# Mutating a nanobody against a Rhodoplanes roseus nucleotidyl transferase domain protein

The starting design is a 113-residue nanobody that sits against helices and neighbouring loops of its target, a polymerase nucleotidyl transferase domain-containing protein from Rhodoplanes roseus. The structures and binding effects described here are a model's predictions, presumably reasonable but never measured.

Target sequence: MERCRGSTGPGGPRSDTPVVRGHWNARACRIMFQEPKIERVMSRDDIIQRIRARAEAVKAFGATALYIYGSRARGDGRTDSDLDVFVDFDPSRFSYVELVGLEDMLSRELELKVQLGTHDALHPLMKSRIEREAIRVL

Starting nanobody: QVQLQESGGGLVQPGGSLRLSCAASGTTFKDSILGWYRQAPGKERELVASINSLGSTYYAESVEGRFTISRDNVKNTLYLQMNSLKPEDTAMYYCRDYYTESWGQGTQVTVSS

Predicted structure:
Amino acid sequence: MERCRGSTGPGGPRSDTPVVRGHWNARACRIMFQEPKIERVMSRDDIIQRIRARAEAVKAFGATALYIYGSRARGDGRTDSDLDVFVDFDPSRFSYVELVGLEDMLSRELELKVQLGTHDALHPLMKSRIEREAIRVL
Amino acid sequence: QVQLQESGGGLVQPGGSLRLSCAASGTTFKDSILGWYRQAPGKERELVASINSLGSTYYAESVEGRFTISRDNVKNTLYLQMNSLKPEDTAMYYCRDYYTESWGQGTQVTVSS
């Protein structure tokens, strides 16, 4: 924690030899002494709005509908909760490449771990409950 | 290093045609999801057309029936055939690779009499 307090970083190297400077520059020190940032818990409505802002991208991947479910759709998700999503699609126009790519795009856009599935791949024992709680976003 | 390079823009009369090309290096377009966007002066960048890994296409309503997106995986090139061009199609056109999140530098299309 206190590397900046007890360490003397080397002056900027001027030699021909590469010097492995510790990360004791202002940025590294800021991390060591930085007050905790308030971690924002994205609300259900914020999640929905951000997904809708990317509706054209979801269509470009080939999905025809998108739903959220699980704890974040119910409003009881924690900061570390995944976002559970499933999509409808035309099987002749949507493949695993699209599924993985869409999952990655949404995860980056929302800054959340997105677990993307398809409607027909919902676990049979959970399907009825999932469909009841799902919110159609697109 | 992924690089996308658009070409084929230019000045054309209303009703004319242009074909845009986007060549890729540092990645392959095979199995990717690709798109053409455009940005007119003072407007937001908008999706014009896209093509996914299976060849399934999407078109904005304003260009449906006039523009055709296609891909040549051997040449690693994305195309946009633009027919029946209108002054409102005037914009900078950009190539997008959704998998790598890459953009090209753009090619200008100007439709004026």
């Amino acid at each position: 924690m206190e590397r900046c307090r007890g360490s003397t970083g080397p002056g900027g190297p001027r030699s021909d030899t590469p010097v492995v400077r510790g990360h004791w520059n202002a940025r590294a020190c800021r991390i060591m002494f930085q007050e905790p940032k308030i971690e924002r818990v994205m609300s259900r409505d914020d999640i929905i709005q951000r997904i809708r802002a990317r509706a054209e991208a979801v269509k470009a991947f080939g999905a025809t509908a998108l739903y959220i479910y699980g704890s974040r759709a119910r409003g009881d998700g924690r900061t570390d909760s995944d976002l559970d999503v499933f999509v409808d699609f035309d099987p002749s126009r949507f493949s695993y490449v699209e599924l993985v790519g869409l999952e990655d795009m949404l995860s980056r856009e929302l800054e959340l771990k997105v677990q993307l599935g398809t409607h027909d791949a919902l676990h049979p024992l959970m399907k009825s409950r999932i469909e009841r709680e799902a919110i159609r976003v697109l | 290093q992924v690089q996308l390079q658009e070409s084929g823009g230019g000045l054309v009369q209303p009703g004319g045609s242009l074909r845009l090309s986007c060549a890729a290096s540092g990645t392959t377009f095979k199995d990717s999801i690709l798109g053409w966007y455009r940005q007119a002066p003072g407007k937001e960048r908008e999706l014009v057309a896209s093509i996914n890994s299976l060849g399934s296409t999407y078109y904005a309503e304003s260009v449906e029936g006039r523009f055709t997106i296609s891909r040549d995986n051997v040449k690693n090139t994305l195309y946009l055939q633009m027919n029946s061009l209108k002054p409102e199609d005037t914009a900078m056109y950009y190539c997008r690779d959704y998998y790598t999140e890459s953009w090209g530098q753009g090619t200008q299309v100007t439709v004026s009499s």

Numbering runs sequentially along each chain and follows no antibody scheme. The binder's CDR2 lies along the target's R93 to S95 loop and hydrogen bonds to the target's R93, F61 and E98. Binder residues I33, S50 and Y98 gather around the target's A60. Elsewhere, the binder's framework L47 rests on target E56, and its E101 forms a salt bridge with target R108.

Each round mutates the current lead, which at first is this design.

## Round 1: L54->W

The binder's L54, in CDR2, lies against the target's R93, F94 and S95. With L54->W, predicted affinity falls sharply. The model finds no convincing placement for the variant, so there are no new contacts to read. A rigid indole may be too bulky for the space leucine fills.

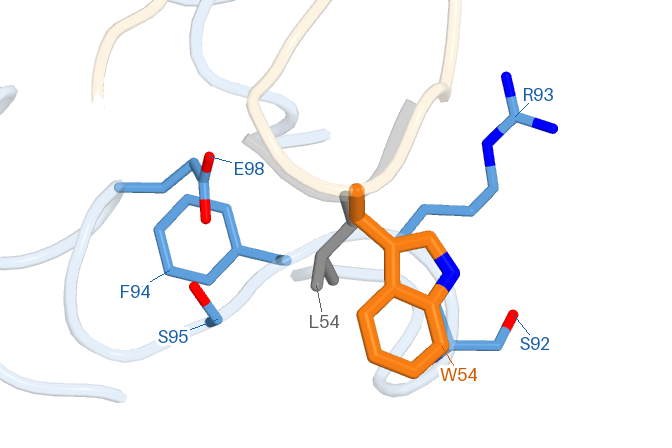
L54->W laid onto the earlier pose near target R93, F94 and S95, with the old side chain gray, the new one orange and target residues blue. Dashes in these pictures mark polar contacts in a single prediction; only those that persist from model to model count as bonds in the text.

## Round 2: D31->L

In CDR1, the binder's D31 only grazes the target's V97. If D31->L is built in, the target is predicted to find the binder a looser partner. No reliable pose emerges. Leucine beside valine sounds attractive, but this marginal position may be mostly exposed to water, which suits aspartate better.

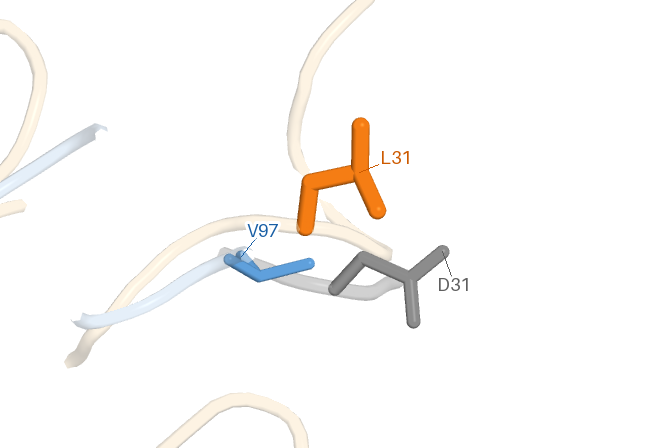
D31->L beside the target's V97.

## Round 3: S50->W

The binder's S50, at the base of CDR2, sits against target A60. Following S50->W, the target is expected to be bound far worse than by the current lead. The variant cannot be placed with confidence. A serine that already reaches the target probably leaves little room for tryptophan.

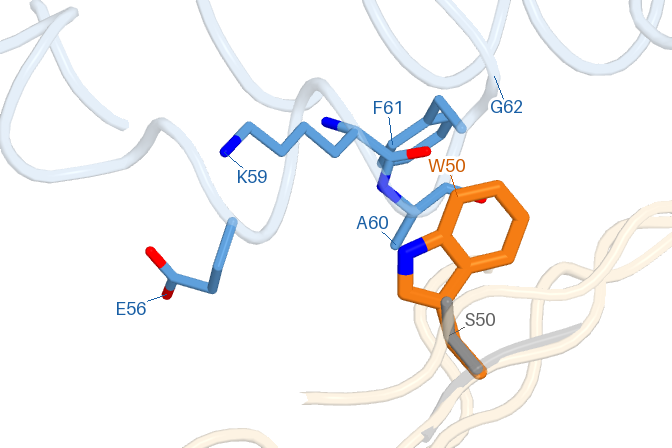
S50->W laid onto the earlier pose near target K59, A60 and F61.

## Round 4: L54->E

This mutation puts an acid where the binder's L54 meets the target's R93 to S95 loop. L54->E brings a steep drop in predicted affinity. The binding geometry becomes uncertain. Glutamate might in principle pair with target R93, but it gives up hydrophobic packing and could be repelled by target E98.

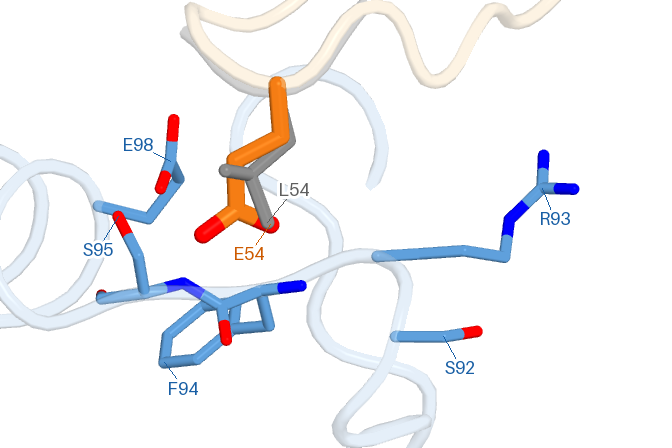
L54->E laid onto the earlier pose near target R93, F94, S95 and E98.

## Round 5: L54->R

The same leucine, lying on target R93, F94 and S95, now gives way to a positive charge. Given L54->R, the target is predicted to find the binder a much looser partner. Again no dependable pose appears. Since an aromatic and both charges all fare badly, the loop likely prefers leucine's moderate size and nonpolar surface.

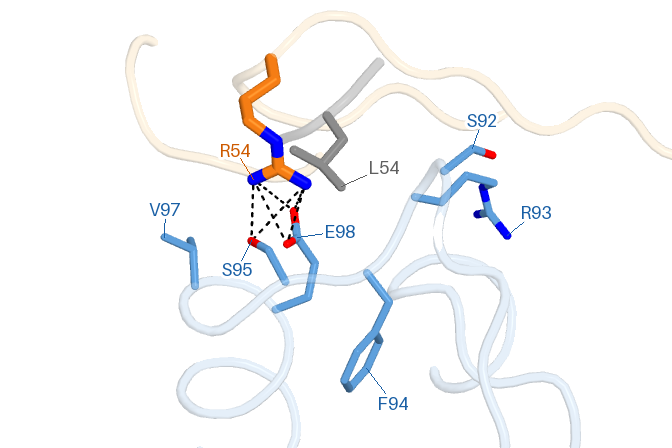
L54->R beside the target's R93, F94, S95 and E98.

## Round 6: S53->Q

The binder's S53, in CDR2, touches target V97 and hydrogen bonds to target E98 through both backbone and side chain. After S53->Q, modelled binding is far weaker than the current lead's. The model cannot settle on a complex. Glutamine can donate hydrogen bonds, but its length probably spoils the close approach that serine allows.

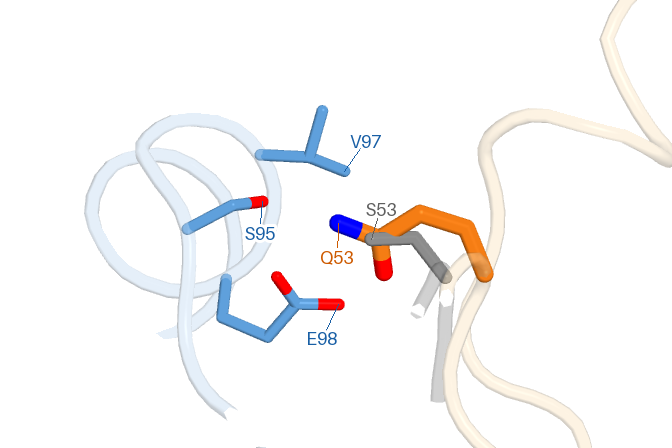
S53->Q laid onto the earlier pose near target S95, V97 and E98.

## Round 7: I33->L

The binder's I33, in CDR1, presses on target A60 and F61. I33->L moves a branch in the side chain, and predicted affinity falls. The pose is no longer trustworthy. Leucine has the same volume but carries its bulk farther from the backbone, perhaps crowding the target.

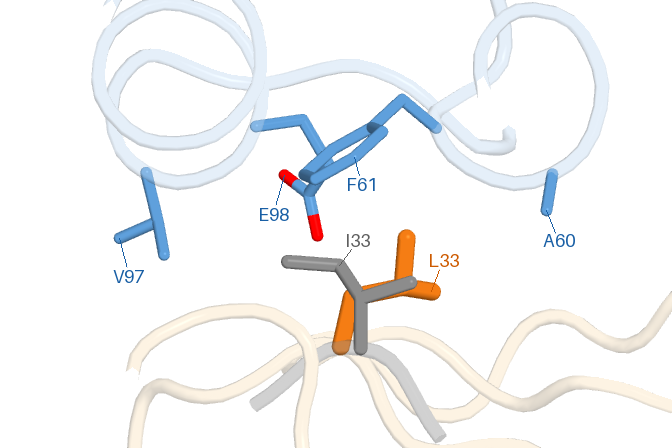
I33->L beside the target's A60, F61, V97 and E98.

## Round 8: S53->Y

Here an aromatic ring replaces the binder's S53, which contacts target V97 and bonds to target E98. With S53->Y in place, the target should, by prediction, find it a far looser partner. No credible arrangement results. Tyrosine keeps a hydroxyl but holds it much farther out, so, as with glutamine, excess size is the likely problem.

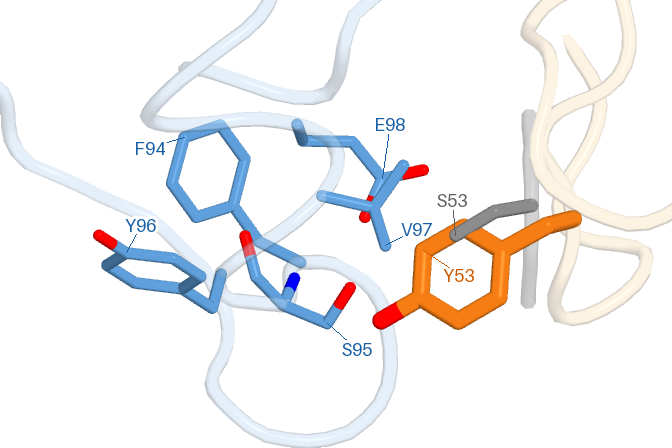
S53->Y laid onto the earlier pose near target S95, V97 and E98.

## Round 9: I33->E

This change adds a charge where the binder's I33 meets target A60 and F61. Following I33->E, the target is predicted to be bound much less well than by the current lead. The model offers no firm placement. A carboxylate would probably lose water against this nonpolar patch without gaining a partner.

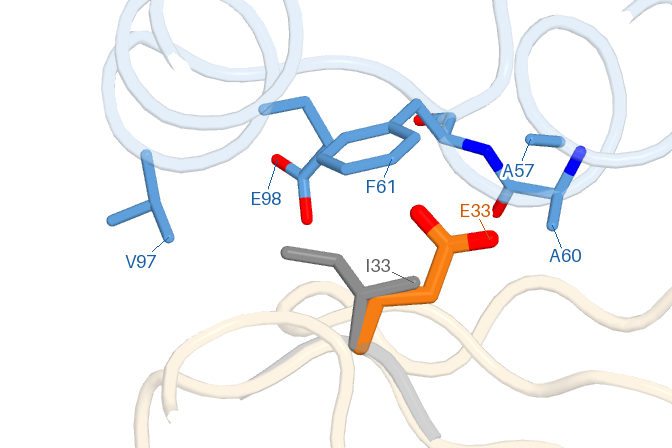
I33->E laid onto the earlier pose near target A60, F61 and E98.

## Round 10: S50->I

The binder's S50, resting on target A60, is exchanged for a branched hydrophobe. Under S50->I, computed affinity declines. How the variant would sit is unclear. The penalty is milder than for tryptophan, consistent with a tight space, and the current lead is still the starting design.

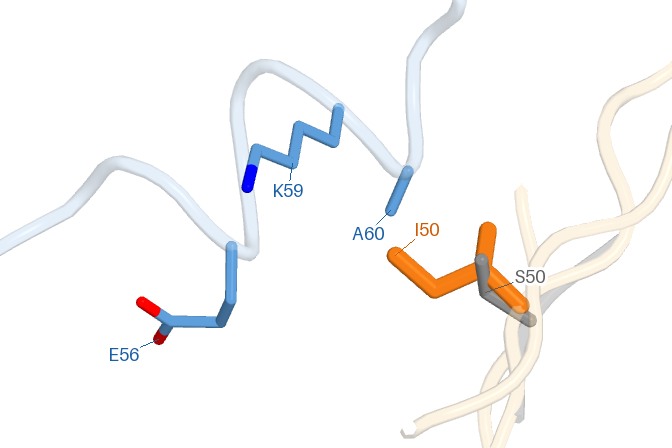
S50->I laid onto the earlier pose near target E56, K59 and A60.

## Round 11: Y58->N

The binder's Y58, at the far end of CDR2, leans on target K59. If Y58->N is introduced, the target is predicted to find the binder a tighter partner, and this variant becomes the current lead.

N58 hydrogen bonds to the backbone of target K59. The binder's D31 now sits against target V97, although the binder's R96 comes near the like-charged target R54. A short amide bonding to the main chain plausibly fixes this edge more precisely than a ring lying on a flexible lysine.

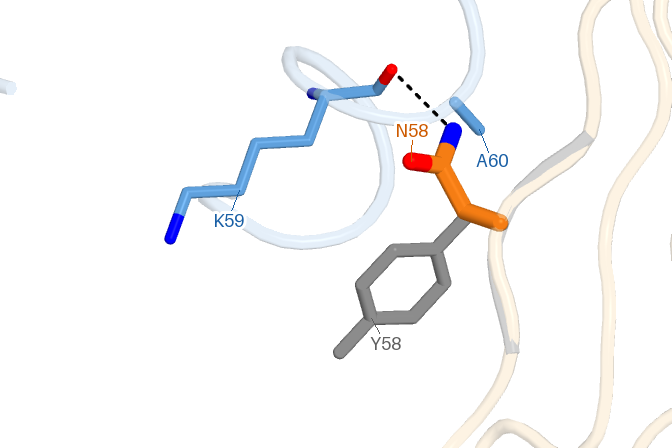
Y58->N near target K59 and A60, with the old binder laid onto the new pose.

## Round 12: Y98->F

In CDR3, the binder's Y98 covers target A57, A60 and F61. Following Y98->F, the target is expected to be bound better than by the current lead, so the mutation is kept alongside N58.

F98 stays on target A57 and A60 but leaves F61. Binder S53 loses its contact with target V97, binder S56 its hydrogen bond to target R93, and binder E101 its salt bridge with target R108. That glutamate also nears the target's acidic E109. These changes do not explain the gain, though removing a hydroxyl may make the ring easier to bury against the alanines.

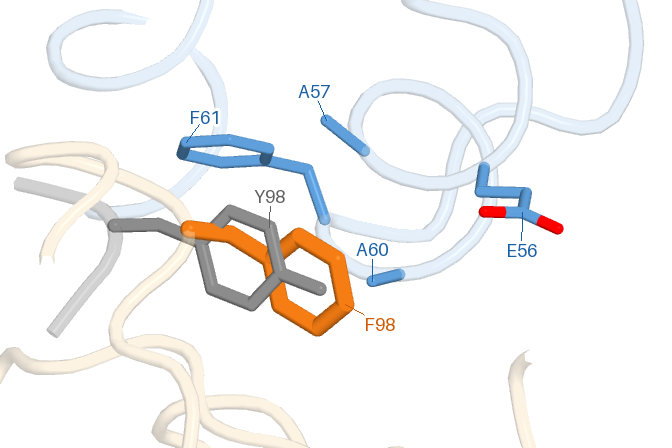
Y98->F beside the target's A57, A60 and F61.

## Round 13: T100->I

The binder's T100, in CDR3, just brushes target R108. The binder is modified by T100->I, and its predicted affinity falls, leaving the current lead in place.

I100 makes no lasting contact with the target. The binder gains S53 packing on target V97, along with an F98 backbone hydrogen bond and an E101 salt bridge to target R108. However, binder D31 leaves target V97, and binder Y99 loses its packing and hydrogen bond with target D104. The isoleucine may shift CDR3 at the expense of that tyrosine.

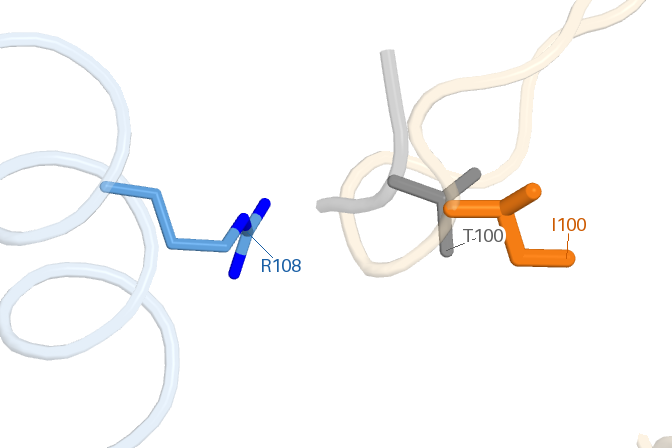
T100->I beside the target's R108.

## Round 14: Y99->F

The binder's Y99 lies against target F61, G101 and D104, hydrogen bonding to D104 and, through its backbone, to target R108. With Y99->F, the target is predicted to find the binder a looser partner, and tyrosine stays.

F99 keeps the G101 contact and the backbone bond but loses F61 and D104. The hydroxyl probably anchors the ring to the aspartate. The same substitution can therefore have opposite effects at adjacent positions, apparently depending on whether the hydroxyl has a partner.

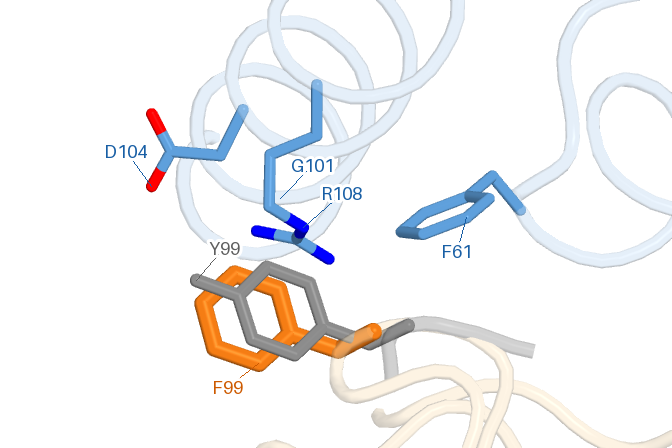
Y99->F beside the target's F61, G101, D104 and R108.

## Round 15: S50->N

The binder's S50, still against target A60, takes a somewhat larger polar side chain. After S50->N, modelled binding is weaker than the current lead's, and the mutation is dropped.

N50 still touches target A60, binder I33 gains contact with target E98, and binder E101 moves away from target E109. Nothing here clearly accounts for the loss. Every replacement tried at this position is bigger than serine, however, which suggests limited room.

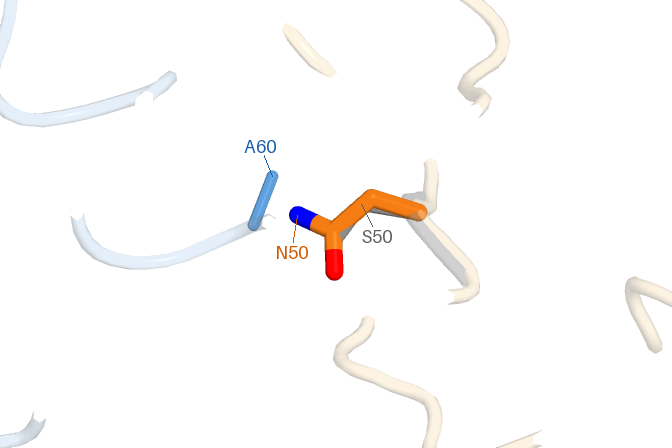
S50->N beside the target's A60.

## Round 16: I33->A

This mutation trims the binder's I33, on target A60 and F61, to a methyl group. With I33->A, predicted affinity rises, and the variant becomes the current lead.

A33 still reaches both target residues. Binder N52 now packs against target F61, binder N58 adds a hydrogen bond to target R93, and binder E101 meets target M105. Less bulk probably lets the surfaces settle together, which also fits the poor showing of leucine and glutamate here.

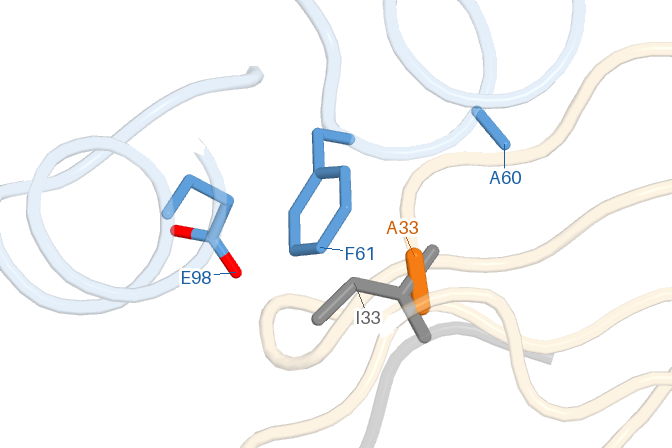
I33->A beside the target's A60, F61 and E98.

## The resulting design

The best design carries Y58->N, Y98->F and I33->A. Its interface is modelled confidently, and it is predicted to bind far better than the start.

Final nanobody: QVQLQESGGGLVQPGGSLRLSCAASGTTFKDSALGWYRQAPGKERELVASINSLGSTNYAESVEGRFTISRDNVKNTLYLQMNSLKPEDTAMYYCRDFYTESWGQGTQVTVSS

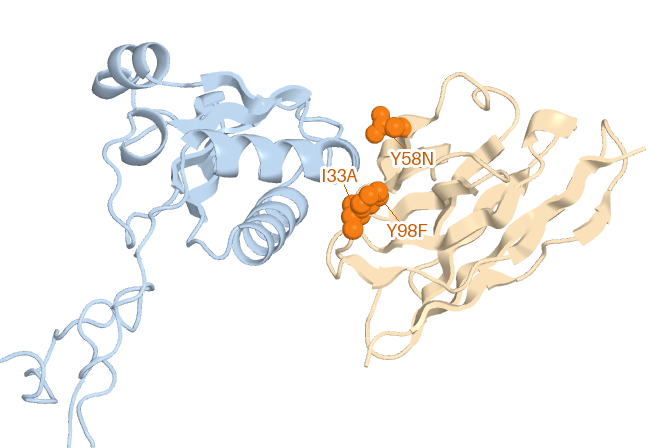
The whole final complex, with the target pale blue, the binder pale orange and the side chains that differ from the start as orange spheres.

## What this target wants from a binder

The predictions favor a close, uncrowded fit around the target's A57, A60 and F61. On the binder, that means alanine at 33, a small serine at 50 and phenylalanine at 98.

In CDR2, they favor leucine at 54 against the target's R93 to S95 loop, serine at 53 bonding to target E98, and asparagine at 58 bonding to target R93 and the K59 backbone. In CDR3, position 99 does best with a tyrosine whose hydroxyl reaches target D104. Other modelled contacts were never tested by mutation: binder N52 with the backbones of target F61 and R93, binder Y37 and L47 with target E56, and binder E101 in a salt bridge with target R54.

The predictions argue against larger side chains at binder positions 50 and 53, bulk or an acid at 33, tryptophan or charge at 54, and added hydrophobicity at the peripheral positions 31 and 100. Overall, they favor compact side chains and well-placed hydrogen bonds over extra bulk.